# Reading a minibinder's interface with a DUF695 protein

The target is a DUF695 domain-containing protein from a Gemmatimonadota bacterium, possibly just one domain of it.

Target sequence: MHPVYRIDVARKLVTLYWQEFPTMAHLREVVEEAIADPEFHPGMNFLWDRKPGEPNTATLEYLRDAVYYLQVLADEIGPHAWAIVAHTPGDFGKARMLESMSDHGKVTIRAFQSTGDAEEWLRNPVRYEPIVVHFPARNPSSIHPGLASG

Starting design, a 72-residue minibinder: SELERRREEALEPFVEDLRRIVREYRADPGASPEEAIARGRALYKERAARADNGLAALLIREYLRFRRLIRQ

Predicted complex (target, then binder):
Amino acid sequence: MHPVYRIDVARKLVTLYWQEFPTMAHLREVVEEAIADPEFHPGMNFLWDRKPGEPNTATLEYLRDAVYYLQVLADEIGPHAWAIVAHTPGDFGKARMLESMSDHGKVTIRAFQSTGDAEEWLRNPVRYEPIVVHFPARNPSSIHPGLASG
Amino acid sequence: SELERRREEALEPFVEDLRRIVREYRADPGASPEEAIARGRALYKERAARADNGLAALLIREYLRFRRLIRQ
Repeated sequence: MHPVYRIDVARKLVTLYWQEFPTMAHLREVVEEAIADPEFHPGMNFLWDRKPGEPNTATLEYLRDAVYYLQVLADEIGPHAWAIVAHTPGDFGKARMLESMSDHGKVTIRAFQSTGDAEEWLRNPVRYEPIVVHFPARNPSSIHPGLASG
Repeated sequence: SELERRREEALEPFVEDLRRIVREYRADPGASPEEAIARGRALYKERAARADNGLAALLIREYLRFRRLIRQ
């Protein structure tokens, strides 16, 4: 069964749709079909908007393989971003693992729980917002070192 | 590594085939850029079907470079 992608040239966005959770081979197939599409241009970003209620059967090995592939791909086609929308705590937890595994390299992966937040981030994707950790004895103004000016 | 060497060996015939498409396109004033790109895309799909993840990324890189050359 062929998955569906759509390219929005004006937004520089490829949106990916699967009817079921993709194998690694199926993930590659859809991504590479989209990139080979004449409308695709380097610098476009990706949105994986997962269906509510879709089971996430990713193993740790799957997540490692996916990050490796996306990083190698970005090394060859240039830096870009992936937003993953996950609607259940388990699904979101796996998407956050993928995000964490990608904290270096030319691909930036970020997990979201709403499509609107993902689309807003994709307008100007930055690798990572610092998590603010508050302790009673500390001034919070010292928590946000800026690394994203590049 | 042996895997990286095998990937480079597999990549070279694909690059040569893409270069041939570019030469044929440039030699024919009536040639369609859309048809040339479709030929390269079909070749890419054939090679990618058997490629590991590392080779697949190199194949798509070369395909995108080829497409850029056709569109110049």

All structures and binding effects here come from computation; none is measured.

The binder meets the target with its second and third helices and the loop between them. On helix 2, R41 and K45 form salt bridges with target E33, while Y44 hydrogen-bonds to target E32. The backbone of binder A48 and A51, along with N53, hydrogen-bonds to target R28. Along helix 3, A57, I60 and L64 cover a nonpolar patch that includes target I35, A36, V72 and I77. Binder R61 pairs with target E76, and R67 and R71 reach the backbone of a target loop.

Each change is made to the template, meaning the best design so far.

## Design 1: A56->L

True or false: A56->L alters predicted binding very little.

Prediction: False; binding deteriorates. Binder A56, on helix 3, only grazes target R28 and E32. With leucine there, the complex cannot be placed reliably. The alanine may occupy a gap too narrow for a branched side chain.

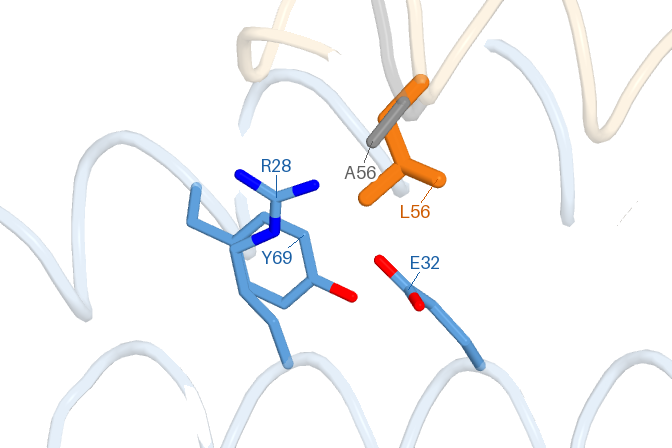
A56->L beside target R28, E32 and Y69, with the old side chain gray, the new one orange and target residues blue. Each close-up shows one of several predicted models, with close polar atoms joined by dashes; only those that persist from model to model count as bonds in the text.

## Design 2: D52->P

True or false: D52->P makes the binder a weaker predicted partner for the target.

Prediction: True, it becomes weaker. Binder D52 lies in the loop before helix 3, just brushing target R28. The proline version has no dependable docking arrangement. Proline restricts the backbone and removes a negative charge near the arginine, and either could unsettle this loop.

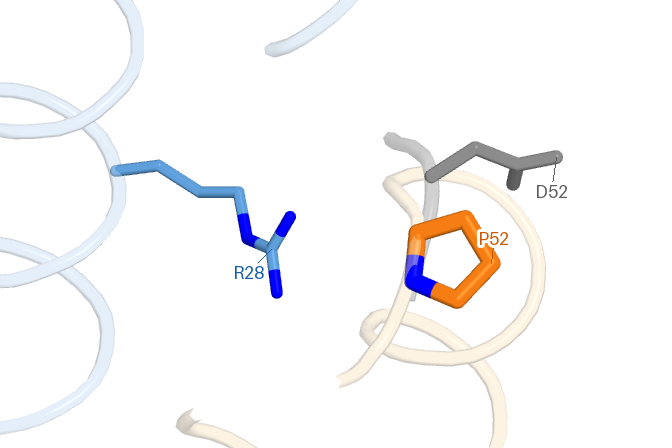
D52->P near target R28.

## Design 3: R67->W

If the template acquires R67->W, which way does predicted binding move?

Prediction: Sharply downward, most likely. Late in helix 3, binder R67 hydrogen-bonds to the backbone of target D37 and F40 and rests against P38. Tryptophan leaves the binder's position uncertain. Its rigid ring probably cannot replace a flexible side chain that offers several hydrogen bonds to backbone oxygens.

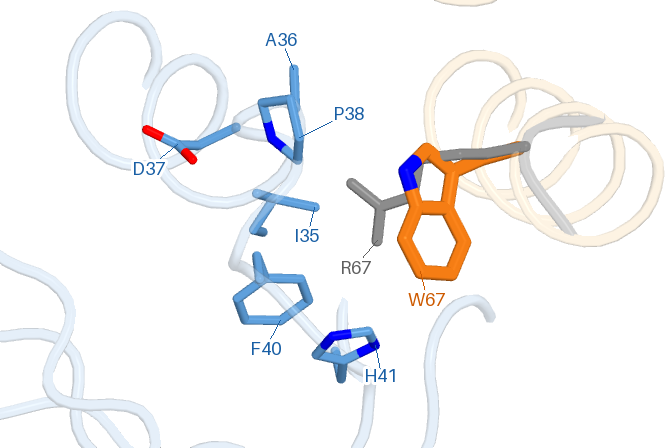
R67->W laid onto the template's pose, near target D37, P38 and F40.

## Design 4: R41->Y

True or false: predicted binding hardly responds to R41->Y.

Prediction: False; binding declines. From helix 2, binder R41 forms a salt bridge with target E33, hydrogen-bonds to the backbone of E33 and A36, and lies against A36 and D37. No trustworthy placement emerges with tyrosine. A neutral ring plausibly suits this acidic patch less well than a positive charge.

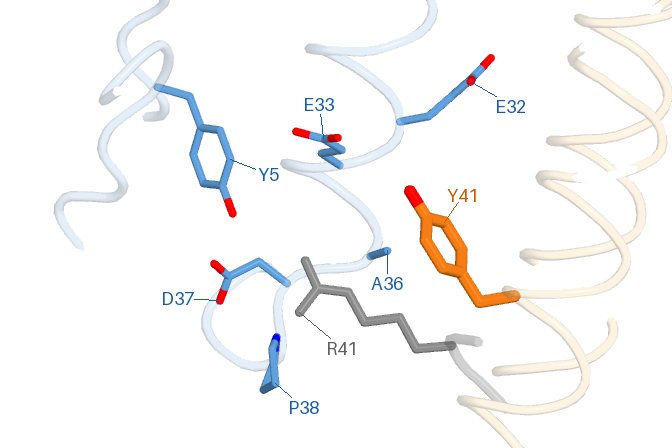
R41->Y near target E33, A36 and D37.

## Design 5: Y44->Q

True or false: Y44->Q weakens predicted binding.

Prediction: False, it becomes much stronger. On helix 2, binder Y44 hydrogen-bonds to target E32 and presses against E32 and A36. Glutamine keeps only the hydrogen bond, and the binder shifts. Binder R41 gains contact with target E32, N53 with target D65, and A56 with target R28. Meanwhile, R41 loses its hydrogen bonds to the target backbone, and binder A48 its bond to R28. Removing the ring may let the helices settle better. This design becomes the template.

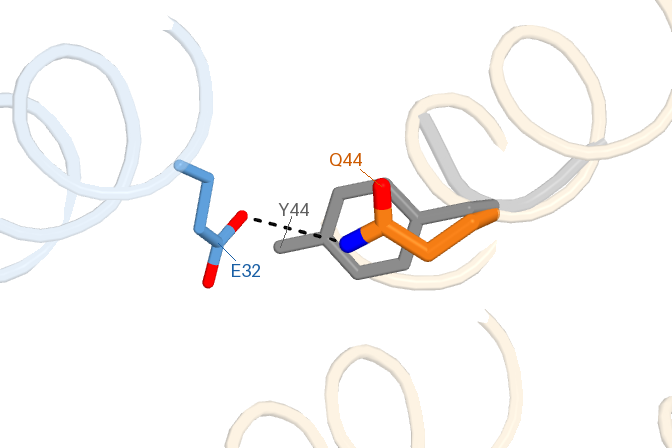
Y44->Q at target E32, with the old binder laid onto the new pose.

## Design 6: K45->S

Suppose the template takes on K45->S. Where does predicted binding go?

Prediction: Far downward. Binder K45, on helix 2, forms a salt bridge with target E33, whereas the short, neutral serine makes no lasting contact. Binder R65 and R68 also let go of target E76, although binder R61 gains a salt bridge there and A51 a backbone bond to target R28. The cost may reflect both the missing charge and this wider rearrangement.

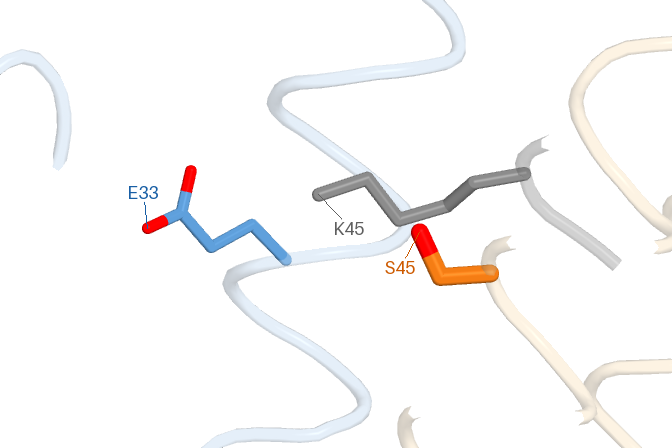
K45->S opposite target E33.

## Design 7: R67->I

True or false: R67->I leaves predicted binding about the same.

Prediction: False; binding deteriorates badly. In this template, binder R67 hydrogen-bonds to the backbone of target I35 and A36. Isoleucine has no donor in its side chain and keeps no consistent contact. Together with the tryptophan result, this suggests a need for arginine's reach and polar tip.

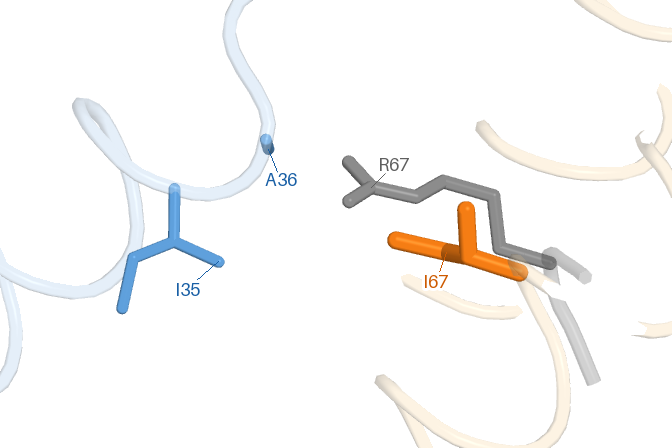
R67->I near target I35 and A36.

## Design 8: L58->I

True or false: L58->I lowers predicted affinity.

Prediction: True, by a wide margin. Binder L58, on helix 3, skims target V72, and isoleucine merely skims E76 instead. The losses lie elsewhere: binder I60 leaves target L73, R65 leaves target E76, and R67 loses its bond to the backbone of target I35. Isoleucine branches closer to the backbone, which may disturb how the helix sits.

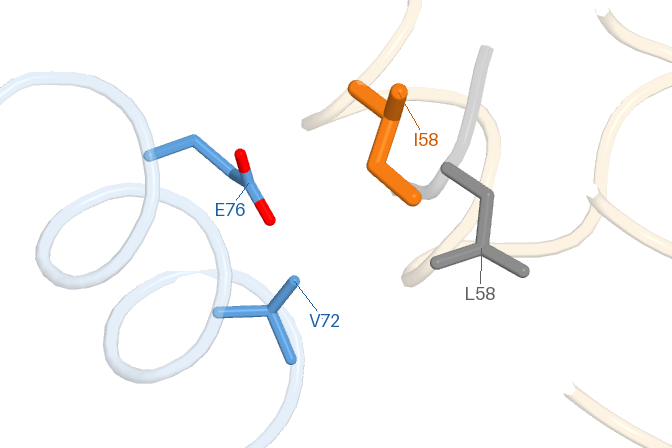
L58->I near target V72 and E76.

## Design 9: A57->Q

With A57->Q in the template, which direction does predicted binding take?

Prediction: Steeply downward. Binder A57 tucks its methyl group from helix 3 against target Y69 and V72. With glutamine, the model finds no convincing fit. A longer, polar side chain probably lacks both room and hydrogen-bond partners in this largely nonpolar spot.

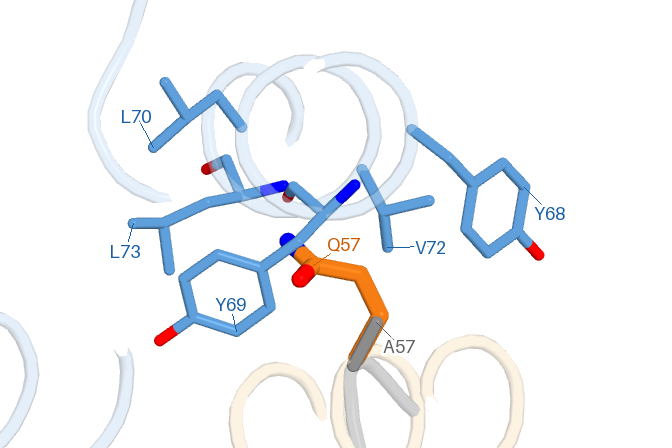
A57->Q laid onto the template's pose, near target Y69, V72 and L73.

## Design 10: A57->W

True or false: A57->W makes little difference to predicted binding.

Prediction: False; binding falls a long way. Tryptophan replaces the same snug contact with target Y69 and V72, and the docking again becomes uncertain. Since a polar side chain and an aromatic one both fare poorly, size is the likelier shared problem.

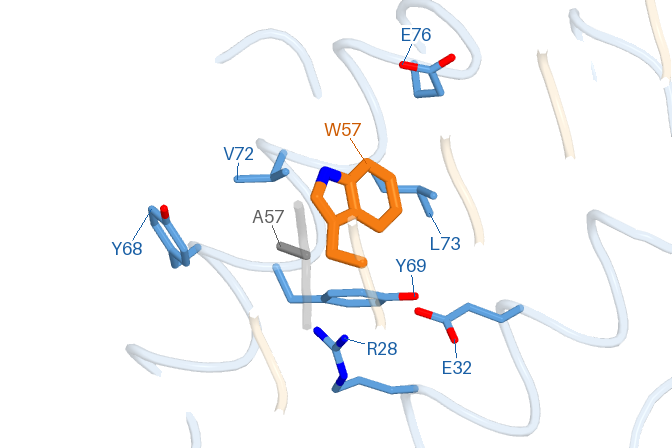
A57->W among target Y68, Y69, V72 and L73.

## Design 11: R61->D

True or false: R61->D loosens the binder's predicted hold.

Prediction: True, considerably. Binder R61, midway along helix 3, lies against target E76. The aspartate version cannot be positioned with any certainty. It brings a negative charge toward a glutamate, so repulsion is a reasonable explanation.

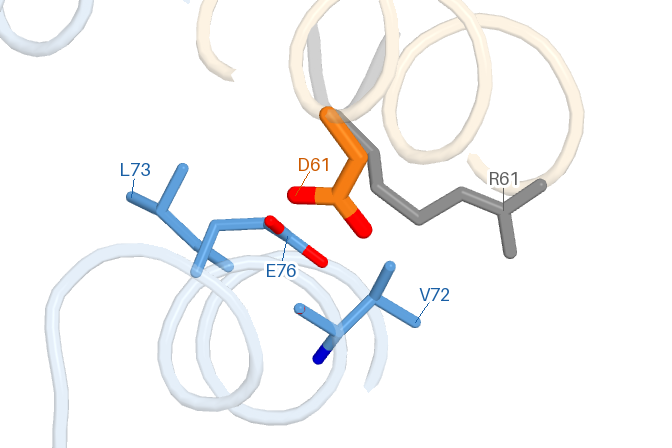
R61->D laid onto the template's pose, near target V72, L73 and E76.

## Design 12: N53->K

Imagine the template with N53->K. How does predicted binding move?

Prediction: Strongly downward. At the start of helix 3, binder N53 touches target M24 and D65 and hydrogen-bonds to R28 and D65. Lysine yields no reliable bound arrangement. Although it could pair with D65, its positive charge would also sit near R28, which may outweigh that attraction.

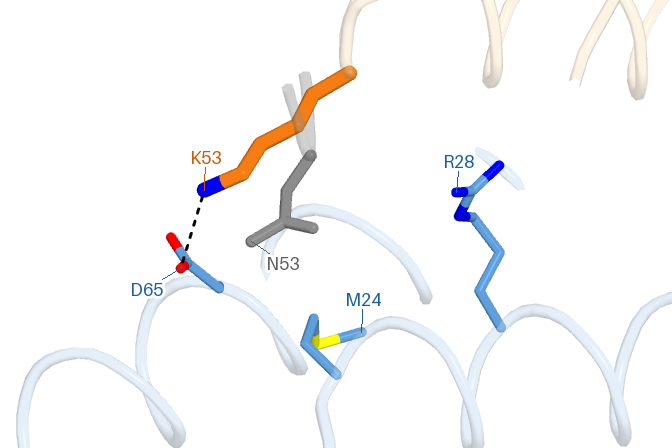
N53->K near target M24, R28 and D65.

## Design 13: R61->N

True or false: R61->N has almost no effect on predicted binding.

Prediction: False; binding improves. Where binder R61 simply lies against target E76, asparagine hydrogen-bonds to it and touches both E76 and I77. Binder R7 gains a hydrogen bond to target Y68, and the backbone of A48 and A51 engages target R28. Helix 2 gives up the R41 and Q44 contacts with target E32 and the K45 salt bridge to target E33. Unlike aspartate, the neutral amide can donate a hydrogen bond to glutamate, which probably explains their different outcomes. This design is the new template.

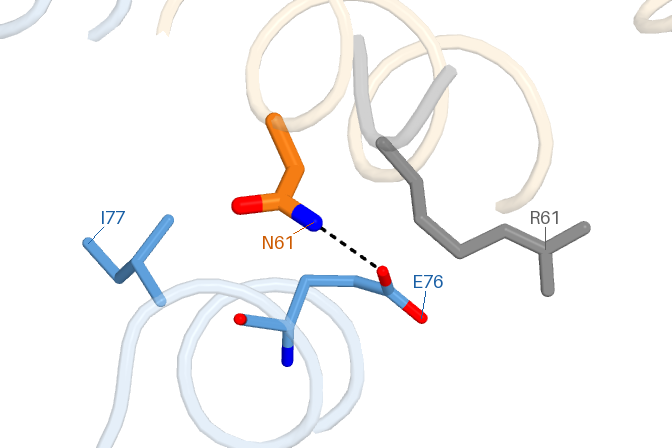
R61->N against target E76 and I77.

## Design 14: G54->V

True or false: G54->V reduces predicted affinity.

Prediction: True, it drops. Binder G54, early in helix 3, is only marginally in contact with target Y68 and V72. Valine leans on Y68, but binder R7 loses its hydrogen bond to that tyrosine, and N53 parts from target Y68 and Y69. Polar links return from binder Q44, K45 and N53 to target E32, E33 and D65, respectively, without making up the difference. The added bulk may push neighbors off the tyrosines.

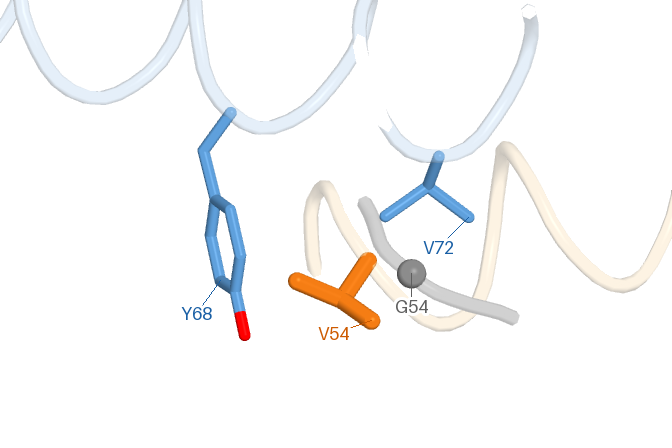
G54->V beside target Y68 and V72.

## Design 15: A56->L

If the present template acquires A56->L, where does predicted binding head?

Prediction: Far downward. Binder A56 now sits directly against target R28, and leucine again leaves the complex without a credible arrangement. Seeing a decline on two templates strengthens the inference that space here is tight.

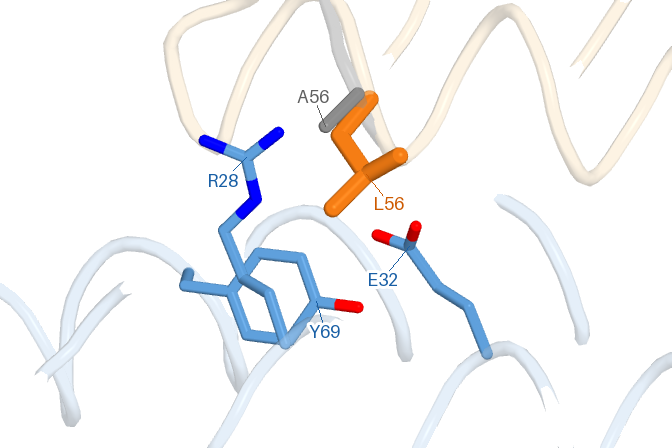
A56->L laid onto the template's pose, near target R28, E32 and Y69.

## Design 16: A51->G

True or false: predicted binding is nearly unchanged by A51->G.

Prediction: False; binding worsens greatly. In the loop, the backbone of binder A51 hydrogen-bonds to target R28; glycine retains only a faint contact. Binder A48 also loses its bond to R28, and N53 trades contact with target Y68 for M24. Glycine has the same backbone oxygen, so its extra flexibility may be what spoils the geometry.

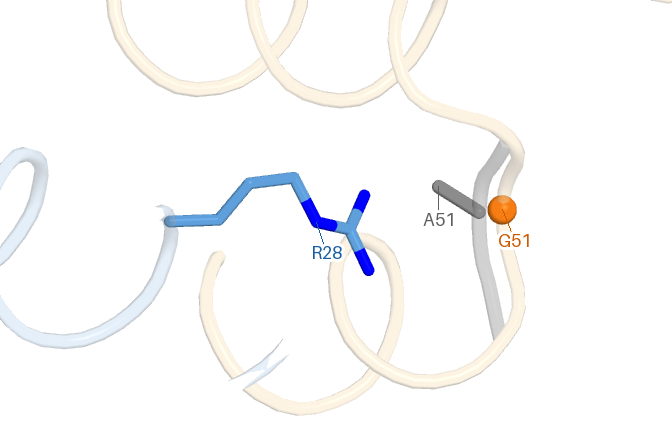
A51->G near target R28.

## Design 17: N53->F

True or false: N53->F makes the predicted complex weaker.

Prediction: False, it becomes stronger. Binder N53 hydrogen-bonds to target R28 and touches Y68 and Y69. Phenylalanine gives up that bond but nestles among target M24, R28, D65, Y68 and Y69, while binder A57 gains contact with target E76. A broad, uncharged ring seems to fill this site well, without the charge that lysine brings near R28. This design becomes the template.

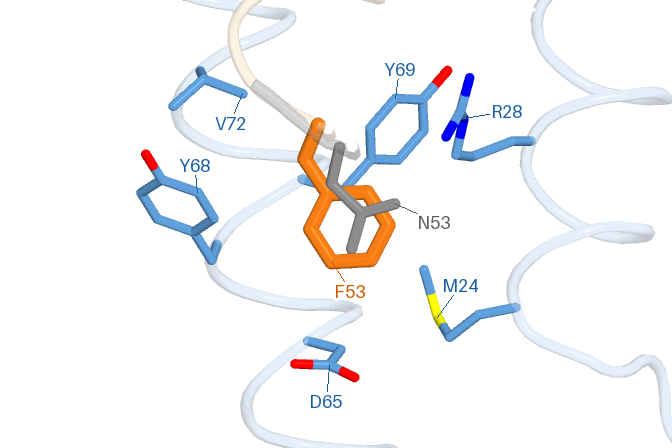
N53->F among target M24, R28, D65, Y68 and Y69.

## Design 18: F53->I

Should the template acquire F53->I, which way does predicted binding shift?

Prediction: Markedly downward. Isoleucine keeps binder F53's contacts with target M24, R28, D65 and Y69 but loses Y68, and binder A57 slips off target E76. Nonpolar character alone appears insufficient; the ring's reach and flat shape probably matter.

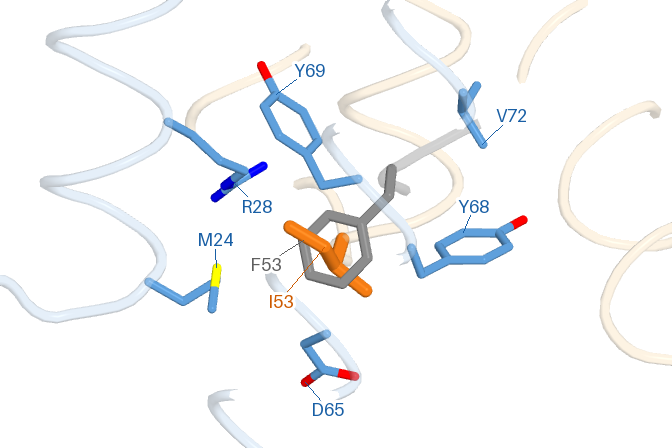
F53->I among target M24, R28, D65, Y68 and Y69.

## What this target wants from a binder

The best design overall carries Y44->Q, R61->N and N53->F. Its modelled interface is well defined, and it is predicted to bind much better than the starting design.

Final design: SELERRREEALEPFVEDLRRIVREYRADPGASPEEAIARGRALQKERAARADFGLAALLINEYLRFRRLIRQ

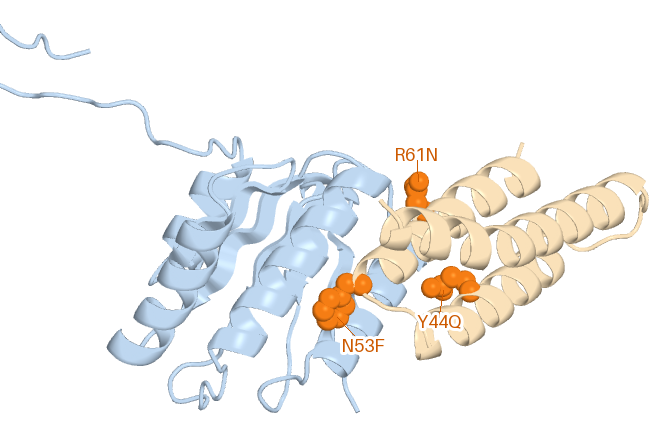
The whole final complex, with the target pale blue, the binder pale orange and side chains that differ from the start as orange spheres.

The predictions favor a binder whose third helix carries most of the interface. Position 53 suits an aromatic ring beside target M24, R28, Y68 and Y69, rather than lysine or isoleucine. Position 61 suits a short, neutral amide at target E76, rather than an acid. Binder L58 also meets E76 and fares better than isoleucine. Binder I60 and L64 cover target I35, and Y63 covers target A36, though these three go untested.

The modelled fit also favors small side chains at binder positions 54, 56 and 57, where every enlargement tried does worse. The backbone of binder A48 and A51 holds target R28, and glycine at 51 or proline at 52 is best avoided.

At the edges, the predictions favor keeping binder R41 for its salt bridge with target E33, and R67 for its bonds to the backbone of target A36 and D37. Glutamine is preferred to tyrosine at binder position 44, and lysine to serine at 45, although neither is among the final design's main contacts.